Mutating a minibinder against a Roadblock/LAMTOR2 domain protein

The target was a Roadblock/LAMTOR2 domain-containing protein from unclassified candidate division NC10.

Target sequence: MTGDLSRTVADLVQRVGKARGALLMGLDGVPIEHAAPGAGADLESLAGEYAGPLRQAQTLAAELDLGAAKGFSVRAASHQVVFVFASGDLILGVDAGATGLCGQMRHALAQARGQLGEL

Starting binder: DDEDEFERKKKKIVKLLKKIAERLFDIFPRRFGHHDDDDDRHFFVSYVEVVVEEDKDDDTITFSLKFTRTPKDELELFYFEIDVEK

Modelled complex:
């Protein structure tokens, strides 16, 4: 199981191609798995920074009876991240930095989410 | 009625997105273009557009908050989005 999660995250990084990193995290802000093409990606900080917003989005969607939170993204000139909610309160995220392609990231995240659902 | 209730739900989601955006700018300004040695820069955040899109084939509602932050002589666009699956 751990090897399968690690492979899923590594495959996600490969599919996006230009990502600064990818991670699998829980709503507590702790990374379960992460991968980056280079050393020094701060994926632990990313998980901690976004855990609160992700919990808030999930909770509010449910409280308002709109359905389940599916994804959350931020796009800025130097900061692009895309998160999707997977089963079991797991969250997949991609940090694309300044060069992300949001459509490509969303597609790759959907594929990774599907891989997690098979486990 | 149902339209008034949806507008209320929409406003709550947008309020959340605005709070998240302001928090992230305040805590992590470098991720959003602020540099410590740019002490003459003035951040001005204005909300330019709120977009709600429904995809009935996918049963997804997307709430997008599009806003700007202005350094003295440049306009930068930022998007904060939440997708909800019905």
């Amino acid at each position: 199981m751990t090897g399968d999660l690690s492979r899923t995250v590594a495959d996600l990084v490969q599919r996006v191609g230009k990502a600064r990193g990818a991670l699998l995290m829980g709503l507590d802000g702790v990374p379960i798995e992460h991968a980056a093409p280079g050393a020094g990606a701060d994926l632990e900080s990313l998980a901690g920074e976004y855990a609160g917003p992700l919990r808030q989005a999930q909770t509010l969607a449910a409280e308002l009876d709109l359905g389940a939170a599916k994804g959350f993204s931020v796009r800025a000139a130097s900061h692009q991240v895309v998160f999707v909610f997977a089963s079991g309160d797991l969250i997949l995220g991609v940090d694309a930095g300044a060069t992300g392609l949001c459509g490509q990231m969303r597609h790759a995240l959907a594929q990774a989410r599907g891989q997690l659902g098979e486990l | 009625d149902d339209e008034d209730e949806f507008e209320r739900k929409k406003k709550k989601i947008v309020k959340l997105l605005k709070k998240i955006a302001e928090r992230l700018f305040d805590i992590f300004p470098r991720r959003f273009g602020h540099h410590d040695d740019d002490d003459d820069r003035h951040f001005f955040v204005s909300y330019v557009e709120v977009v709600v899109e429904e995809d009935k084939d996918d049963d997804t509602i997307t709430f997008s908050l599009k806003f700007t932050r202005t350094p003295k002589d440049e306009l930068e666009l930022f998007y904060f989005e939440i997708d909800v699956e019905k």

All structures and effects on binding were computed, and none was tested experimentally.

The first design introduced p.Phe32Tyr, p.Phe63Ile, p.Leu77Tyr and p.Tyr79Phe into the starting binder, the initial reference. Binder Phe32 had rested against target Val74, Ala76 and His79, and binder Phe63 against target Leu66. Predicted binding was greatly reduced. Tyr32 left target Val74 and Ala76 and hydrogen-bonded to target Asp95, while Ile63 only grazed the target. Lost nonpolar packing may have outweighed the new bond.

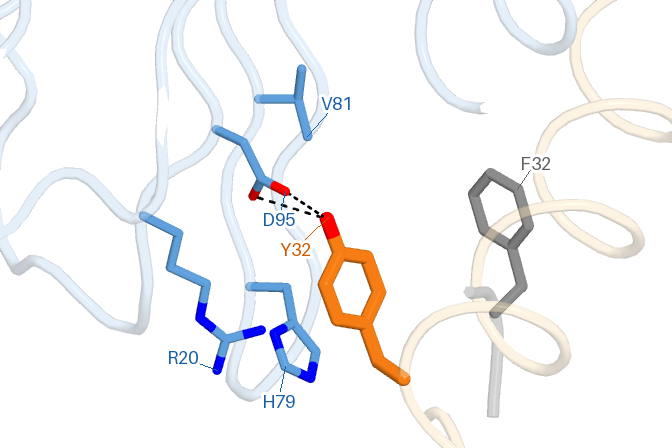
Binder p.Phe32Tyr near target Arg20, His79 and Asp95, with the old binder overlaid on the new pose (old side chain gray, new orange, target blue). The close-ups each come from a single predicted structure, whose polar contacts are dashed; a bond that most other predictions lack is treated as absent in the text.

The second design combined p.Ile20Lys, p.Arg31Tyr, p.Ile82Ser and p.Val84Asn. Binder Arg31 had formed a salt bridge with target Glu49, and the other three had covered target residues including Phe72, Ala57 and Leu66. The modelled interaction became much weaker. No reliable placement emerged, plausibly because polar side chains suited that greasy surface poorly.

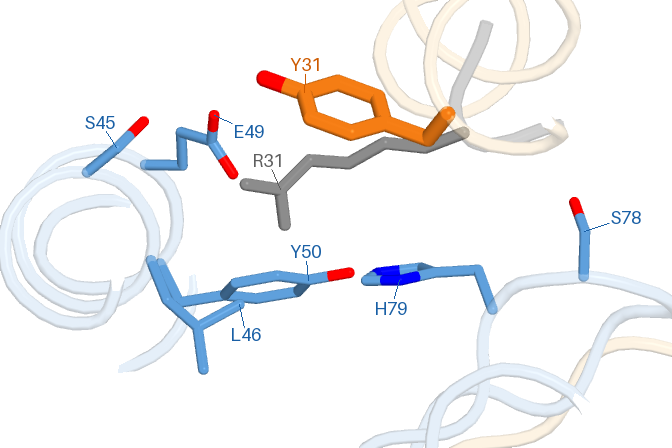
Binder p.Arg31Tyr, overlaid on the earlier pose, near target Glu49, Ser78 and His79.

Next came p.Leu16Phe, p.Phe63His, p.Tyr79Phe and p.Glu81Gln. Binder Leu16 had touched target Gln56 and Leu60, and binder Glu81 had paired with target Arg75 and Arg106. This design was far inferior by the score. Phe16 added target Ala57, but Gln81 lost both salt bridges and His63 left target Leu66. Either loss could have contributed.

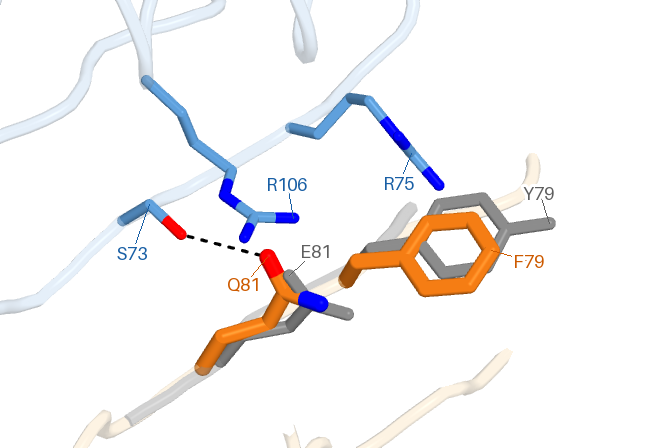
Binder p.Glu81Gln and p.Tyr79Phe beside target Ser73, Arg75 and Arg106.

The mutations p.Phe28Tyr, p.Phe63Met and p.Phe80Tyr replaced rings lying against target Glu49, Leu66 and Val74, respectively. Predicted binding was reduced. All three new residues gained contacts, which did not explain the result. However, binder Lys9 lost its packing against target Leu64 and Leu66, as in both earlier designs that replaced binder Phe63, suggesting an indirect cost.

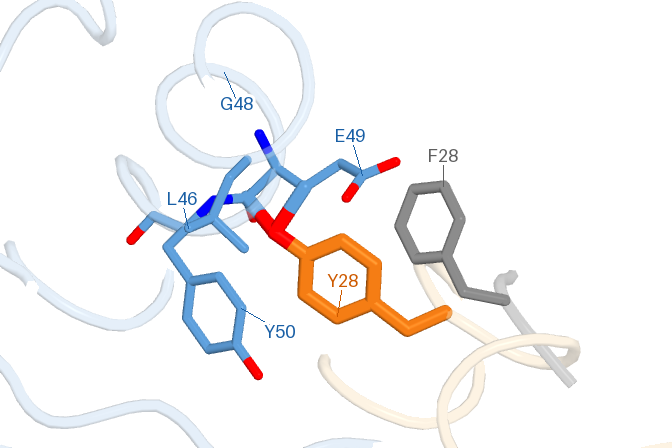
Binder p.Phe28Tyr beside target Glu49 and Tyr50.

Still working from the starting binder, the fifth design carried p.Lys12Arg, p.Leu16Tyr, p.Ile27Asn and p.Val84Phe. Lys12 and Leu16 had lain along a target helix, Val84 had met target Ala61, Leu66 and Gly67, and Ile27 had no stable partner. Predicted binding improved, and this became the reference. Arg12 formed a salt bridge with target Glu63. Tyr16 hydrogen-bonded to the backbone of target Pro53 and reached target Ala57 and Phe72, while Phe84 sat against target Ala61 and Leu66. The larger rings probably filled this nonpolar surface better, although no single mutation could be credited.

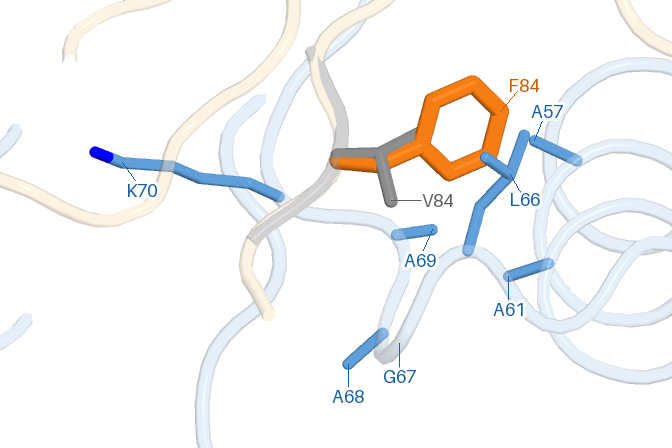
Binder p.Val84Phe among target Ala61, Leu66 and Ala69.

To this were added p.Leu77Pro, p.Glu81Thr and p.Lys86Asn. Leu77 and Lys86 had only brushed the target, whereas Glu81 had bonded to the backbone of target Ser73 and paired with target Arg106. The design was superior by the score and became the reference. Thr81 kept the backbone bond without the salt bridge, and binder Ile20 regained target Phe72. Threonine favors strands and proline restricts loops, so the gain may have come from steadying the binder strand that paired with the target.

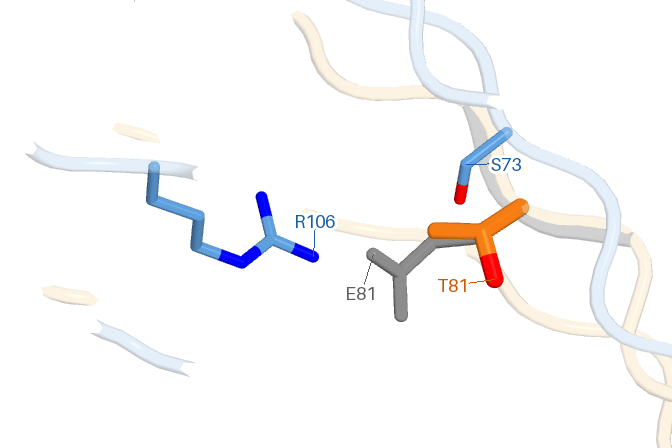
Binder p.Glu81Thr near target Ser73 and Arg106.

The seventh design made p.Arg12Lys, p.Phe28Glu, p.Arg31Lys and p.Phe32Glu. The arginines had paired with target Glu63 and Glu49, and the rings had touched target Glu49 and Ala76. By the model, it was less likely to bind. Both salt bridges disappeared and all three mutated loop residues disengaged, suggesting that keeping a positive charge with lysine was not enough here.

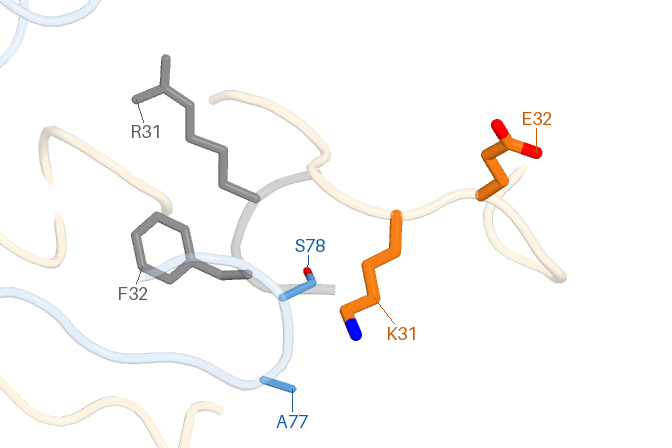
Binder p.Arg31Lys and p.Phe32Glu near target Ala77 and Ser78, with the old binder overlaid on the new pose.

Another design tried p.Ile20Arg, p.Asp59Thr, p.Phe78Lys and p.Glu85Asp. Ile20 had nestled against target Pro53 and Phe72, and Glu85 had bonded to the backbone of target Gly67 and Ala68. Predicted binding fell sharply. The binder shifted, Arg20 found no lasting contact, and Asp85 lost target Gly67. A charge at a nonpolar site was a likely cause, as with binder Lys20 earlier.

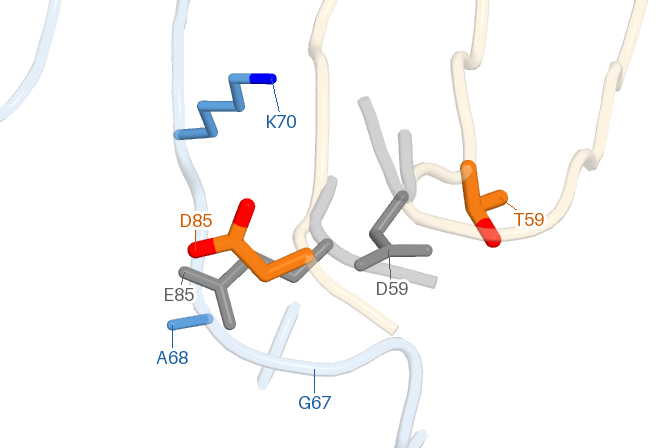
Binder p.Glu85Asp and p.Asp59Thr near target Gly67, Ala68 and Lys70.

The ninth design brought together p.Arg31Lys, p.His34Gly and p.Phe80Leu. Arg31 had paired with target Glu49, Phe80 had covered target Val74, and His34 had no regular partner. The modelled interaction weakened. Lys31 lost the salt bridge and sat near the like charge of target Arg20, a plausible penalty. The smaller Leu80 still reached target Val74.

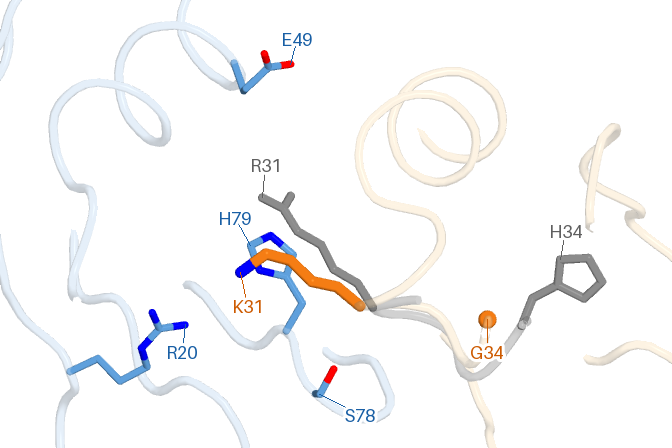
Binder p.Arg31Lys and p.His34Gly near target Arg20, Glu49 and His79.

Then came p.Arg31Thr, p.Thr81Asn, p.Asp83Ile and p.Glu85Val, changing that same arginine and three strand residues bonded to the target backbone. The result was inferior by the score. Strand pairing largely survived, but Thr31 did not reach target Glu49, and binder Asp58 and Thr60 lost their bonds to target Lys70. These polar losses probably mattered.

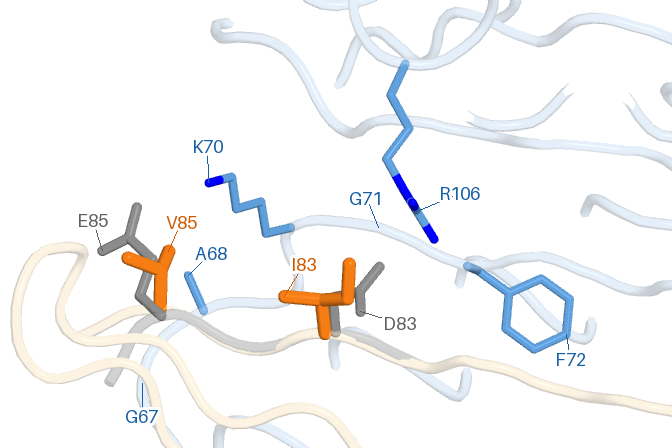
Binder p.Asp83Ile and p.Glu85Val along target Ala68, Lys70 and Gly71.

The eleventh design contained p.Phe28Lys, p.Tyr79Asp, p.Asp83Ala and p.Phe84Gln. The first three positions had touched target Glu49, Arg75 and Gly71, respectively, and Phe84 had lain among target Ala61, Leu66 and Ala69. The model rated it far less likely to bind and could not place it with confidence. A polar amide at binder position 84 was again a suspect, though never tested alone.

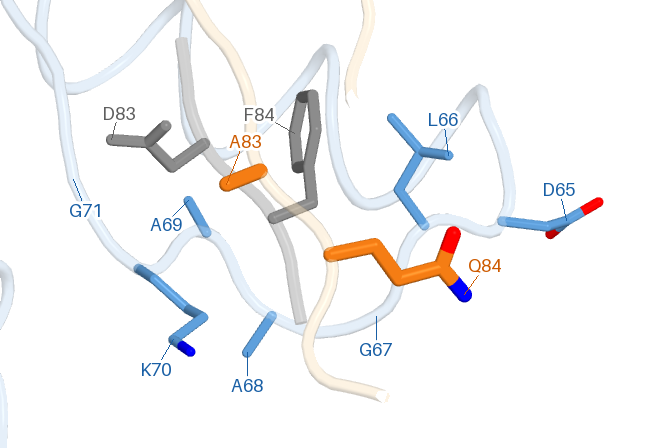
Binder p.Phe84Gln and p.Asp83Ala near target Leu66, Ala69 and Gly71.

The next mutations were p.Phe28Glu, p.Arg41Tyr and p.Tyr79Thr. Phe28 had leaned on target Glu49 and Tyr79 on target Arg75, while Arg41 made no consistent contact. Predicted binding was essentially unchanged, and the reference stayed. Both ring contacts vanished, but Thr79 kept its backbone bond. The rings were perhaps dispensable, or offset by new contacts such as a hydrogen bond from binder Asn27 to target Glu49.

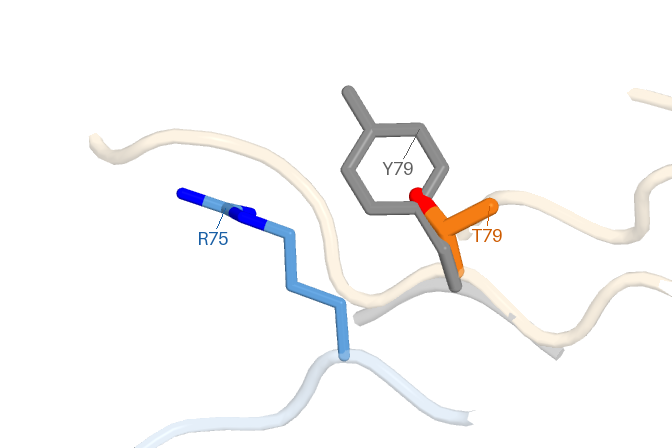
Binder p.Tyr79Thr beside target Arg75.

The thirteenth design used p.Arg12Ile, p.Ile13Met, p.Ile20Val and p.Tyr79Trp. The first three, on the binder helix, had together covered target Pro53, Leu60, Leu64 and Phe72. The modelled interaction got weaker. Ile12 could not pair with target Glu63, Met13 lost target Leu64, and Val20 lost target Phe72. Trp79 preserved the old contacts, so the helix changes seemed the likelier cause.

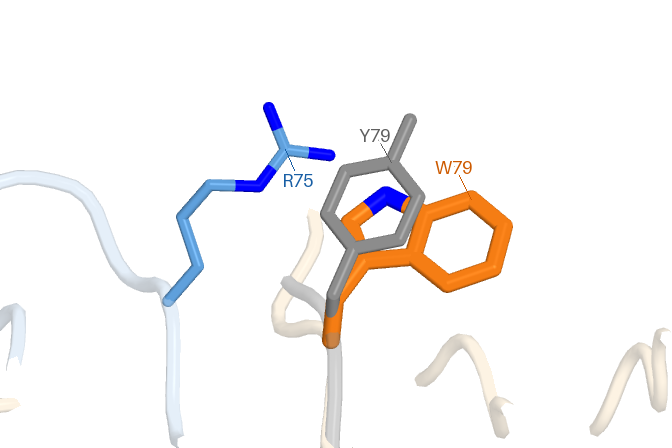
Binder p.Tyr79Trp beside target Arg75.

Of the residues replaced by p.Phe6Trp, p.Phe67Trp and p.Phe80Leu, only Phe80 had steadily touched the target, at Val74. Predicted binding was reduced. Leu80 switched to target Phe72, binder Arg12 lost its salt bridge, and binder Tyr16 lost its hydrogen bond. Altered packing within the binder may have disturbed its helix.

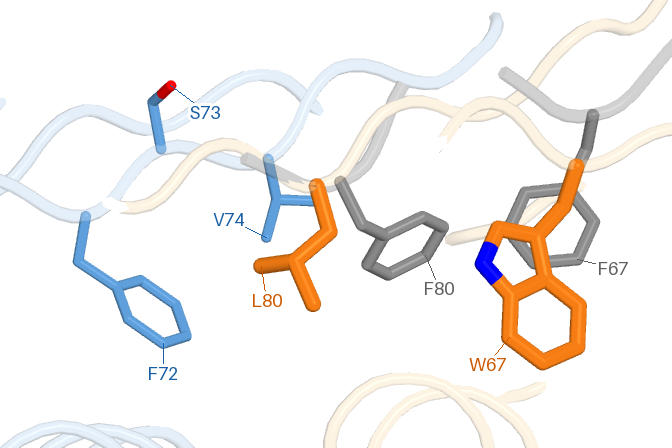
Binder p.Phe80Leu and p.Phe67Trp with target Phe72, Ser73 and Val74.

The fifteenth design introduced p.Phe28Tyr, p.Phe32Tyr and p.Glu85Arg. The rings had met target Glu49 and Ala76, and Glu85 had lain against target Lys70. By the score, it was inferior. Tyr32 gained hydrogen bonds to target Glu49, Tyr50 and His79, but Arg85 sat near target Lys70 and Arg113, where repulsion may have outweighed those gains.

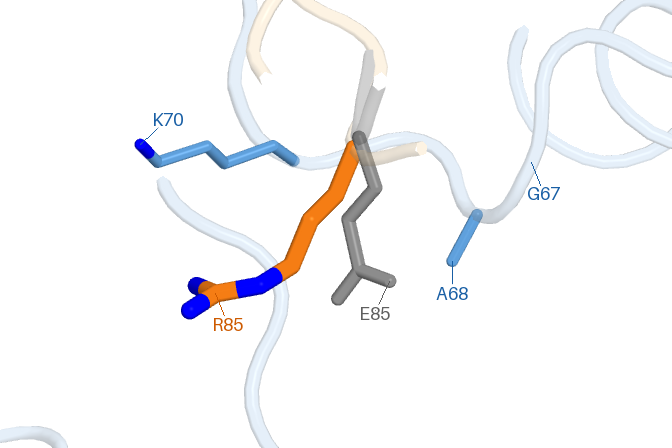
Binder p.Glu85Arg near target Gly67, Ala68 and Lys70.

The mutations p.Arg12Lys, p.Arg31Lys, p.Tyr79Thr and p.Phe80Leu changed partners of target Glu63, Glu49, Arg75 and Val74, respectively. The modelled interaction was far weaker. Both salt bridges were lost, and binder Tyr16 let go of target Pro53, Gln56 and Ala57. Losses in several parts of the interface probably added up.

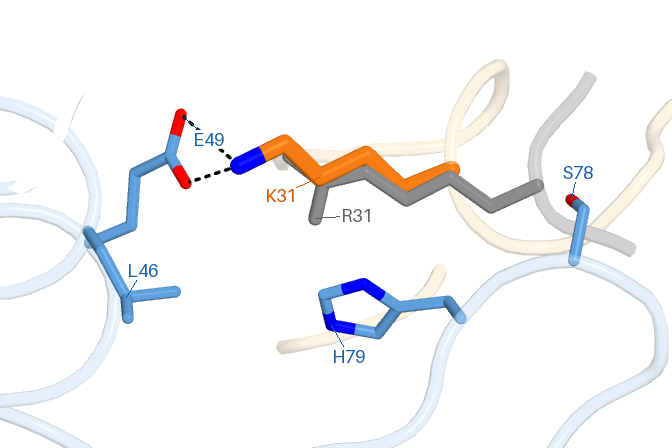
Binder p.Arg31Lys near target Glu49, Ser78 and His79.

The sixth design was the best overall, with predicted binding greatly improved over the start and a confidently modelled interface. It carried p.Lys12Arg, p.Leu16Tyr, p.Ile27Asn, p.Leu77Pro, p.Glu81Thr, p.Val84Phe and p.Lys86Asn.

Final binder: DDEDEFERKKKRIVKYLKKIAERLFDNFPRRFGHHDDDDDRHFFVSYVEVVVEEDKDDDTITFSLKFTRTPKDELEPFYFTIDFEN

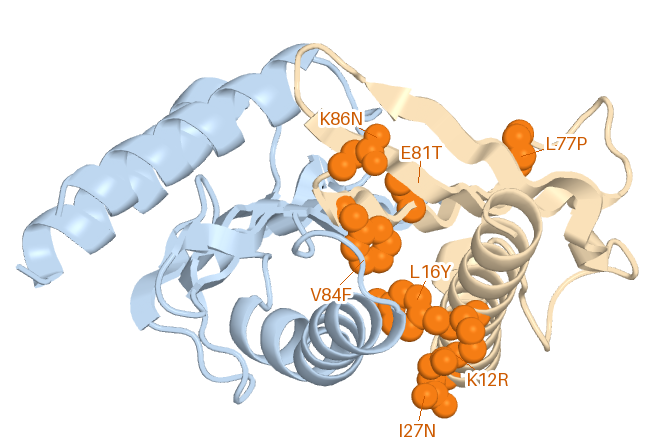
The final complex, with the target pale blue, the binder pale orange and side chains changed from the start as orange spheres.

The predictions favored a binder that paired its strand at positions 79 to 85 with the target backbone and covered the neighboring nonpolar surface. That meant aromatic side chains at binder positions 16, 80 and 84 and isoleucines at 13 and 20, flanked by arginines at 12 and 31 to reach target Glu63 and Glu49. Threonine was compatible with binder positions 79 and 81, where backbone bonds seemed to matter more than bulk.

Because mutations always came in groups, individual preferences remained inferences. The predictions disfavored designs with charged or polar residues at binder positions 20 and 84, replacements for either arginine or for binder Phe32, Phe63 or Phe80, or a positive charge at binder position 85, beside target Lys70.